# Reading substitutions in a minibinder against a putative ssDNA binding protein

The target is a putative ssDNA binding protein.

Target sequence: MILSVTGHRPNKLGGYSIEAYSKLLVLATDQLSQLMPEKVLTGMALGWDTAIAEACFNLGIPFIACIPFRGQEKLWPQQSQDKYDNLVSNAAEVVIVSSGGYSASKMNKRNRYMVDNSDKVLALWDGTQGGTGNCVAYATIKNKTSINCYGDFKNV

Starting binder sequence: MAESEEEIERRLREAMRHFEEEFGSGEVTSEADFDEATEQYTDVIEQYRFLRDQARAARRAAQ

Co-folded model of the target and the binder:
Amino acid sequence: MILSVTGHRPNKLGGYSIEAYSKLLVLATDQLSQLMPEKVLTGMALGWDTAIAEACFNLGIPFIACIPFRGQEKLWPQQSQDKYDNLVSNAAEVVIVSSGGYSASKMNKRNRYMVDNSDKVLALWDGTQGGTGNCVAYATIKNKTSINCYGDFKNV
Amino acid sequence: MAESEEEIERRLREAMRHFEEEFGSGEVTSEADFDEATEQYTDVIEQYRFLRDQARAARRAAQ
């Protein structure tokens, strides 16, 4: 089973502290240990995407870094860029979905690419409108099962 | 090495300016694209605000 992931950025997941990130890593590890996917597609955004990538590496599950355009991390603080570079270096494959620089449409195109190339979606979504909700809606249109672990996140 | 409070403030202003330029460009034309742009820039801005708050707290603790 090929799994893609979508989820909130850290500002909706308790913030940017080590403690907040540790909760995401625990949740990601637990979900992947239960699902045991053959490989995982992640967009490498901060938050859920990054925690999934780290959990995959720790569990020995191959992951594909699906990057919307070269330089997604360019504006981030240096320590965030360094973590991104390290995790991407651990990917089984790196896919750059679009050429050229930043645009929001390329972020959405990357999300559609991941759904189109997976069997199921693992979401960390509080149910509110936004990028995660849009990705889950696209998965439903494409008849891909979405698993939302937000209930489990609240118990970590 | 941790970034200085001054460097964090500079990077925060740069991120805000880049956000303003994108919304001024007319490239954001759909609700889904608006959601992605807003969320990405909010995340970048909040990352720098978190680092700034840490730097300020560390400076006060050292006084």

All structures and binding outcomes described here are computed predictions, not measurements.

## Asp33Asn

Does Asp33Asn in the binder weaken or strengthen binding? It weakens predicted binding, so the starting design remains the template, the best design so far on which each variant is built.

In the binder's second helix, both Asp33 and Asn33 rest against target Ala104 and Ser105 and hydrogen-bond to target Asn108. The lost negative charge may matter, but the contacts do not explain the decline.

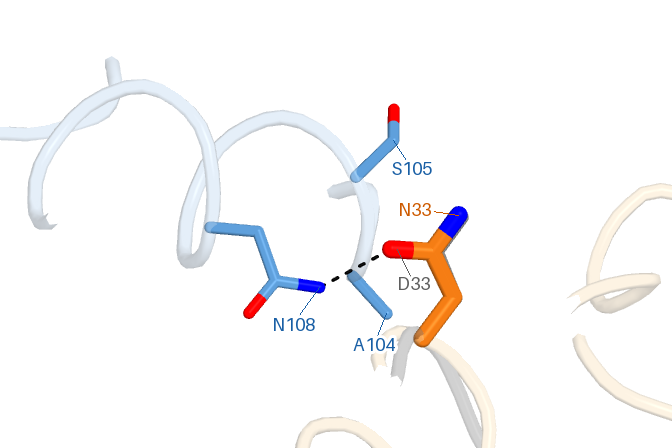
Asp33Asn, with the old side chain in gray, the new one in orange, and target Ala104, Ser105 and Asn108 in blue. In every panel, a dashed line is a polar contact in that particular model; the text follows the consensus of the predictions, so the two can differ.

## Val44Lys

Could you say whether Val44Lys is a favourable change? No, it is predicted to be highly unfavourable, and the template keeps valine.

Val44, in the second helix, sits against target Leu75. With lysine, the binder can no longer be placed reliably on the target. A long, charged side chain probably suits this hydrophobic contact poorly.

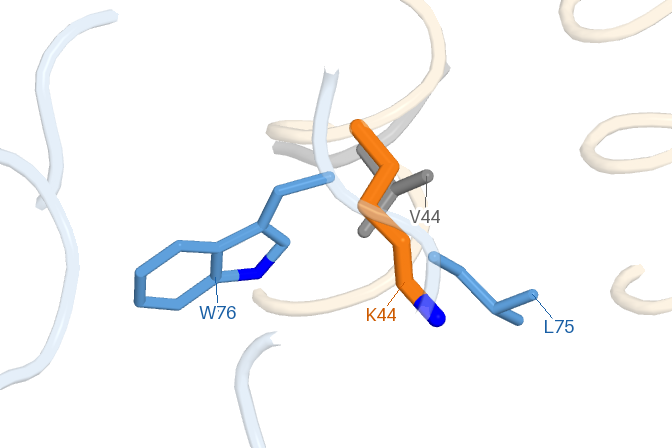
Val44Lys beside target Leu75 and Trp76.

## Gln40Asp

What does Gln40Asp do to binding? It enhances predicted binding, and this variant becomes the template.

Gln40, midway along the second helix, touches target Tyr102 and Met107 and hydrogen-bonds to the tyrosine. Aspartate preserves these contacts and adds a salt bridge to target Arg9, as does binder Asp43. Extra negative charge beside the positive arginine plausibly explains the gain.

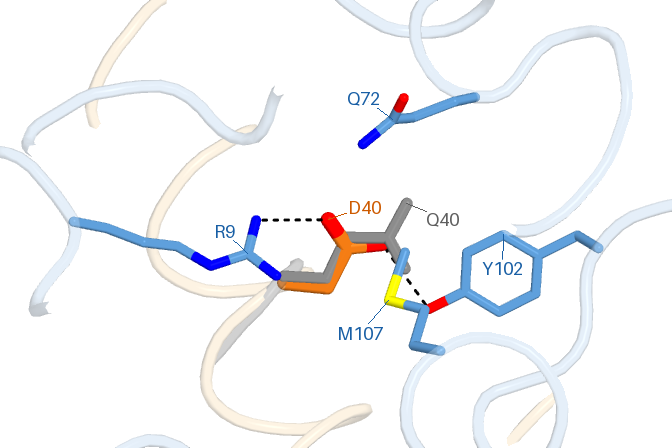
Gln40Asp among target Arg9, Gln72, Tyr102 and Met107.

## Asp33Glu

Would swapping the template for the Asp33Glu variant improve the design? No, it is a predicted setback, and Asp33 stays.

Glutamate keeps the charge and the contacts with target Ala104 and Ser105, but loses the hydrogen bond to target Asn108. The backbone of binder Ala32 also lets go of Asn108, and binder Asp40 loses its hydrogen bond to target Tyr102. Since asparagine also fares worse, position 33 seems to need both aspartate's charge and its short reach.

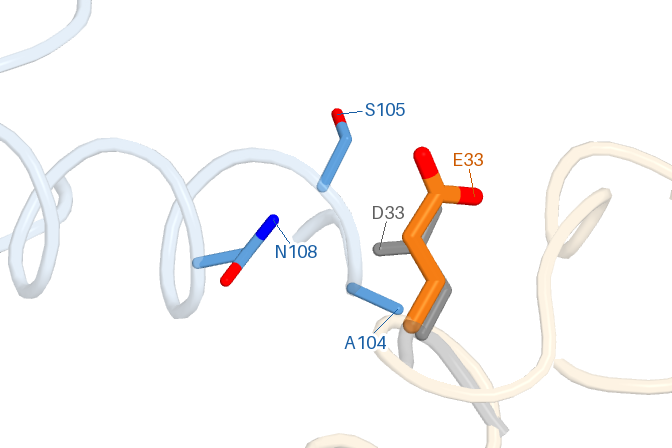
Asp33Glu near target Ala104, Ser105 and Asn108.

## Val44Met

Is there any binding penalty from Val44Met? Yes, a penalty is predicted, and the template is unchanged.

Methionine keeps valine's contact with target Leu75 and also reaches Trp76. However, binder Phe19 parts from target Leu75 and Tyr102, and binder Asp43 loses its salt bridge to target Arg9. Taken with the lysine result, this suggests that a compact hydrophobic side chain fits better than a long one.

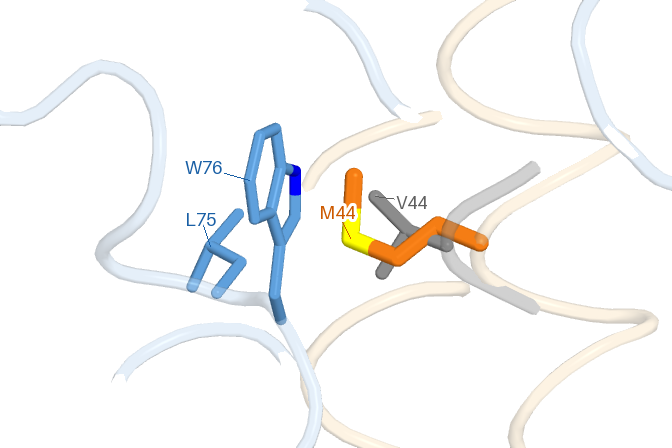
Val44Met beside target Leu75 and Trp76.

## Glu39Leu

Does the Glu39Leu variant gain or lose affinity compared with the template? It loses a great deal of predicted affinity and is set aside.

Glu39, in the second helix, lies against target Gly130 and hydrogen-bonds to the backbone of Gly131. Leucine only grazes these glycines and target Arg9. Its side chain cannot accept a hydrogen bond, so the binder probably loses an anchor on this loop.

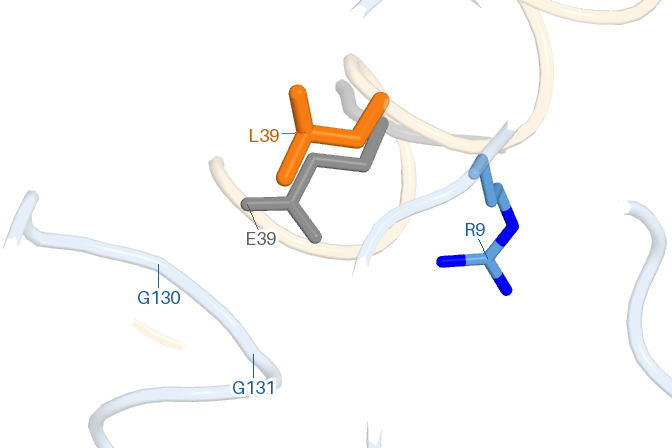
Glu39Leu near target Arg9, Gly130 and Gly131.

## Glu22Val

Does Glu22Val weaken or strengthen binding? It strengthens modelled binding and joins Asp40 in the template.

Position 22, in the first helix, meets target Tyr102 with either side chain. Nonpolar valine may be a better neighbour for the aromatic ring than a carboxylate is. Target Arg9 also switches its salt bridging from binder Asp40 and Asp43 to binder Glu39, so the cause is uncertain.

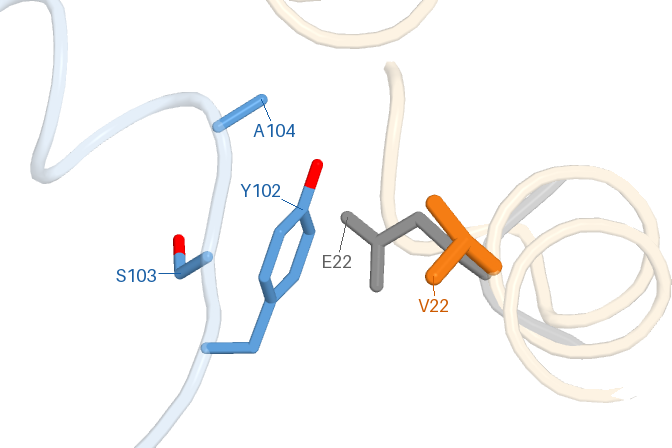
Glu22Val beside target Tyr102, Ser103 and Ala104.

## Ile45Val

Would you call Ile45Val a favourable change? It is predicted to be about neutral, so the template keeps Ile45.

Neither side chain at this second-helix position makes lasting contact with the target, which may be why trimming it matters little. The salt bridging of target Arg9 shifts back from binder Glu39 to Asp40 and Asp43 with no evident benefit.

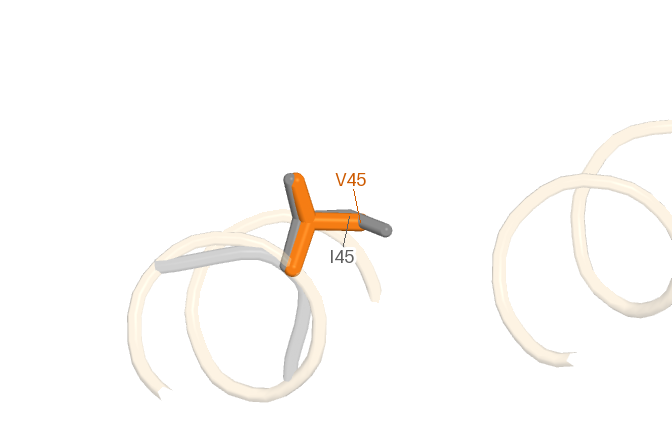
Ile45Val, with no target residue close enough to be drawn.

## Phe50Lys

How does Phe50Lys affect binding? It severely impairs predicted binding, and Phe50 is retained.

Phe50, farther along the second helix, lies against target Tyr16 and Ser17, whereas lysine touches only Tyr16. Binder Gln47 also loses contact with target Leu46, and binder His18 with target Tyr102. A broad, rigid ring may seat the binder on this loop in a way that a flexible chain cannot.

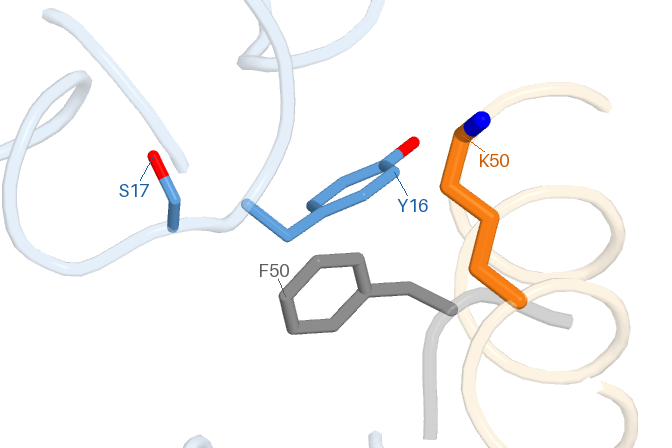
Phe50Lys beside target Tyr16 and Ser17.

## His18Glu, Asp40Leu and Glu46Ser

Would a variant combining His18Glu, Asp40Leu and Glu46Ser improve on the template? No, the prediction is a setback, and none is carried forward.

His18, in the first helix, contacts target Leu75 and Tyr102, while Glu18 merely brushes Leu75. Leu40 stays against target Tyr102 and Met107 without aspartate's hydrogen bond, and Ser46, in the second helix, keeps glutamate's contact with target Tyr16. Binder Glu36 and Glu39 lose their salt bridges to target Arg9. These losses could explain the decline, but no one substitution can be blamed.

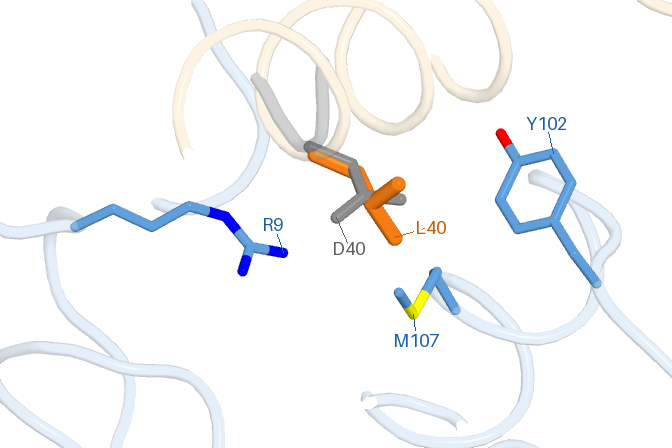
Asp40Leu among target Arg9, Tyr102 and Met107.

## Asp40Ile

Does Asp40Ile carry a binding penalty? Yes, a large predicted one, so Asp40 stays.

Like leucine, isoleucine touches target Tyr102 and Met107 but cannot supply aspartate's hydrogen bond to the tyrosine. Binder Val22 also separates from Tyr102, and binder Glu36 loses its hydrogen bond to target Asn111. Nonpolar contact alone appears insufficient at position 40.

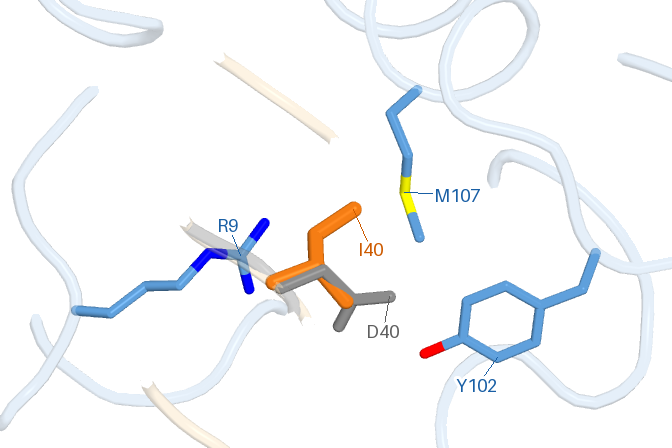
Asp40Ile among target Arg9, Tyr102 and Met107.

## Glu3Leu

Is affinity gained or lost with Glu3Leu? Neither; computed affinity is roughly conserved, and the template stands.

Glu3, in a loop at the binder's N-terminus, only skims target Pro77 and Gln78, and leucine forms no persistent contact. The position seems too peripheral for this change in chemistry to matter.

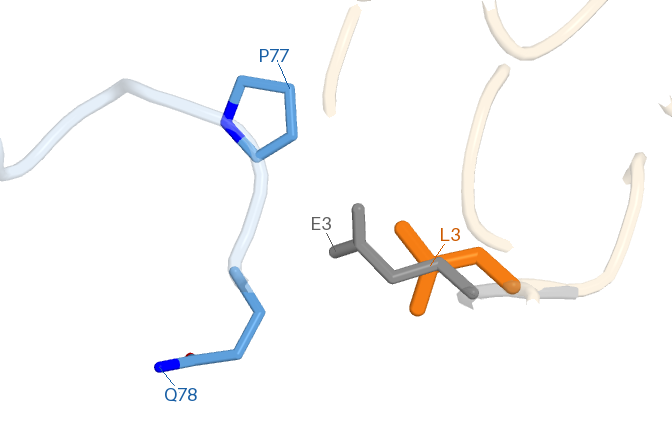
Glu3Leu near target Pro77 and Gln78.

## Phe50Leu

Does Phe50Leu weaken or strengthen binding? It greatly weakens predicted binding and is dropped.

Leucine, like lysine, keeps the contact with target Tyr16 but loses Ser17. Once more, binder Gln47 leaves target Leu46 and binder His18 leaves target Tyr102. Because a nonpolar replacement also fares badly, the size and shape of the ring probably matter beyond its hydrophobicity.

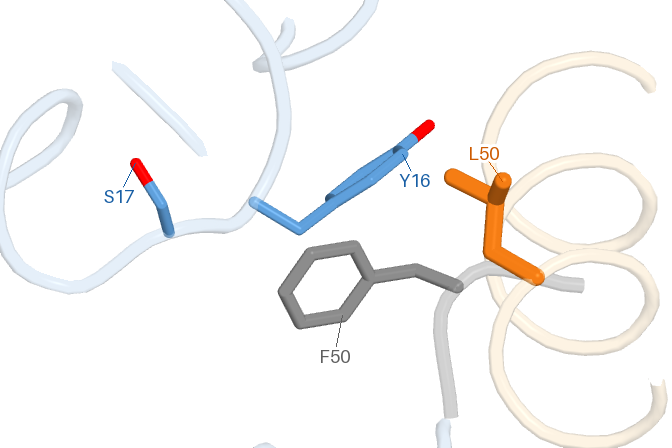
Phe50Leu beside target Tyr16 and Ser17.

## Arg11Pro, Glu39Arg and Gln47Arg

Could you say whether Arg11Pro, Glu39Arg and Gln47Arg are favourable together? No, they are predicted to be very unfavourable, and all are discarded.

In the template, Arg11 and Glu39 hydrogen-bond to the target backbone at Trp76 and Gly131, respectively. Binder Gln47 nestles among target Tyr16, Leu46 and Pro77 and bonds to Ser80. The variant gives no dependable bound structure. Proline may disrupt the first helix, Arg39 may repel target Arg9, and Arg47 may crowd its site, but these effects cannot be separated.

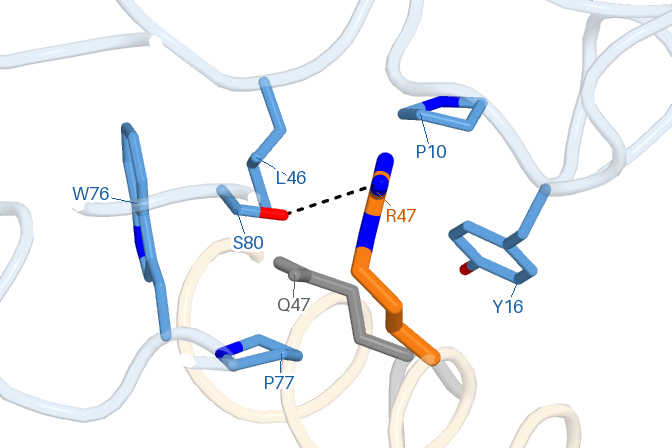
Gln47Arg among target Pro10, Tyr16, Leu46, Trp76, Pro77 and Ser80.

## Ala32Pro

What does Ala32Pro do to binding? It leaves predicted binding essentially unchanged, and the template keeps alanine.

Both residues hydrogen-bond to target Asn108 through the binder's backbone, although the variant loses the salt bridge between binder Glu39 and target Arg9. Position 32 lies near the start of the second helix, and proline is often tolerated in a helix's first turn.

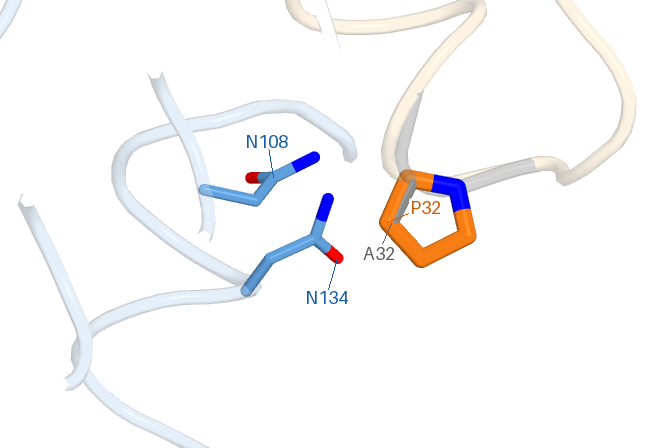
Ala32Pro near target Asn108 and Asn134.

## Glu39Ser, Asp43Tyr and Leu51Thr

Would adopting Glu39Ser, Asp43Tyr and Leu51Thr improve the design? No, it is a major predicted setback, and the template stays.

Along the template's second helix, Glu39 engages target Arg9, Gly130 and Gly131, Asp43 touches target Arg9 and hydrogen-bonds to Tyr16, and Leu51 rests on target Pro77. The variant's placement is too uncertain to read new contacts. Removing acids near the arginine may hurt, as may the added bulk at 43 or the polarity at 51, but none is tested alone.

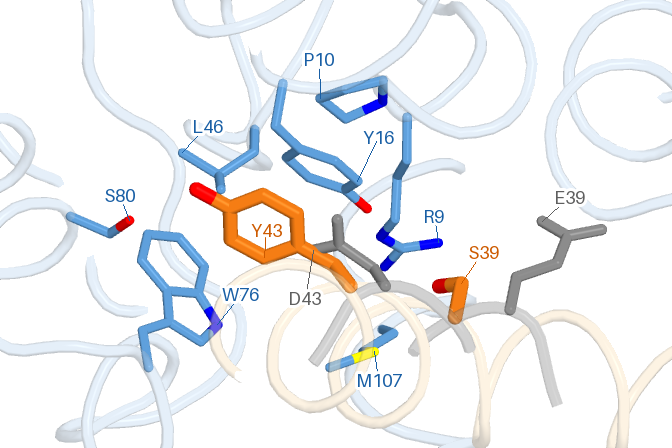
Asp43Tyr and Glu39Ser laid onto the earlier design's pose, near target residues including Arg9, Tyr16 and Met107.

## His18Phe, Glu20Ala and Glu39Asp

Is there any binding penalty from combining His18Phe, Glu20Ala and Glu39Asp? None; the prediction is a bonus, and all three enter the template.

Phe18 contacts target Leu75 and Tyr102 as histidine does, but with a more hydrophobic ring. Position 20, also in the first helix, has no lasting target contact before or after. Asp39 keeps the hydrogen bond to the backbone of target Gly131 while giving up Gly130 and Arg9, and binder Asp40 and Asp43 regain salt bridges to that arginine. Better nonpolar packing or better-placed acids could be responsible, so the credit belongs to the set.

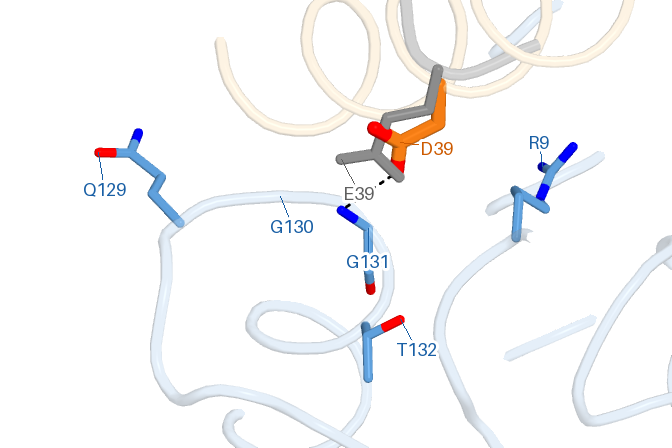
Glu39Asp near target Arg9, Gln129, Gly130, Gly131 and Thr132.

## Glu31Leu

Does the Glu31Leu variant gain or lose affinity? Neither; expected affinity is about the same, and Glu31 stays.

Glu31, early in the second helix, hydrogen-bonds to target Gln129, whereas leucine finds no regular partner. That bond apparently contributes little.

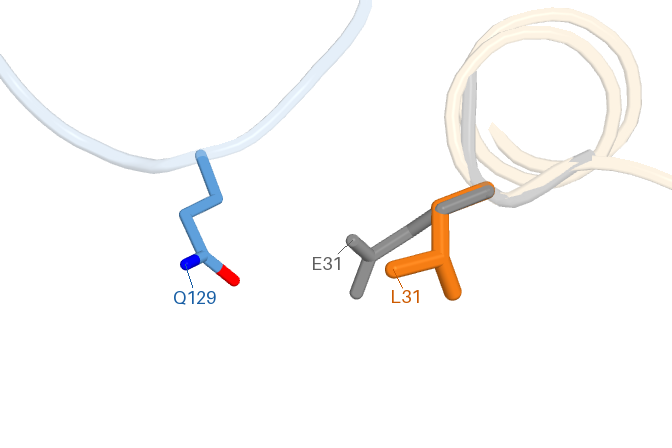
Glu31Leu near target Gln129.

## The final design and what the target asks of it

The best design carries His18Phe, Glu20Ala, Glu22Val, Glu39Asp and Gln40Asp. It is predicted to bind far better than the starting design, with a confidently modelled interface.

Final binder sequence: MAESEEEIERRLREAMRFFAEVFGSGEVTSEADFDEATDDYTDVIEQYRFLRDQARAARRAAQ

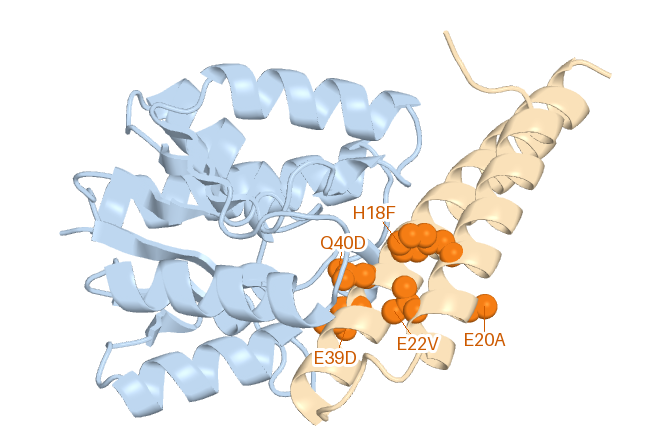
The whole final complex, with the target in pale blue, the binder in pale orange, and side chains that differ from the start as orange spheres.

The predictions favour an acidic face on the binder's second helix, where Glu36, Asp40 and Asp43 form salt bridges with target Arg9. Well-placed hydrogen bonds appear to matter too: binder Asp33 bonds to target Asn108, binder Asp39 to the backbone of target Gly131, and binder Asp40 to target Tyr102.

Beside this face, they favour nonpolar side chains of the appropriate shape. Binder Phe18, Phe19 and Val22 cover the patch formed by target Leu75 and Tyr102, compact Val44 fits against that same leucine, and aromatic Phe50 spans target Tyr16 and Ser17. Binder Arg11, Gln47, Tyr48 and Leu51 hold the target loop from Leu75 to Pro77, although their individual contributions are untested.

Binder positions 3, 31, 32 and 45 tolerate the substitutions tried. The predictions argue against lengthening or neutralising Asp33, putting aliphatic side chains at 39 or 40, placing long ones at 44, or removing the ring at 50.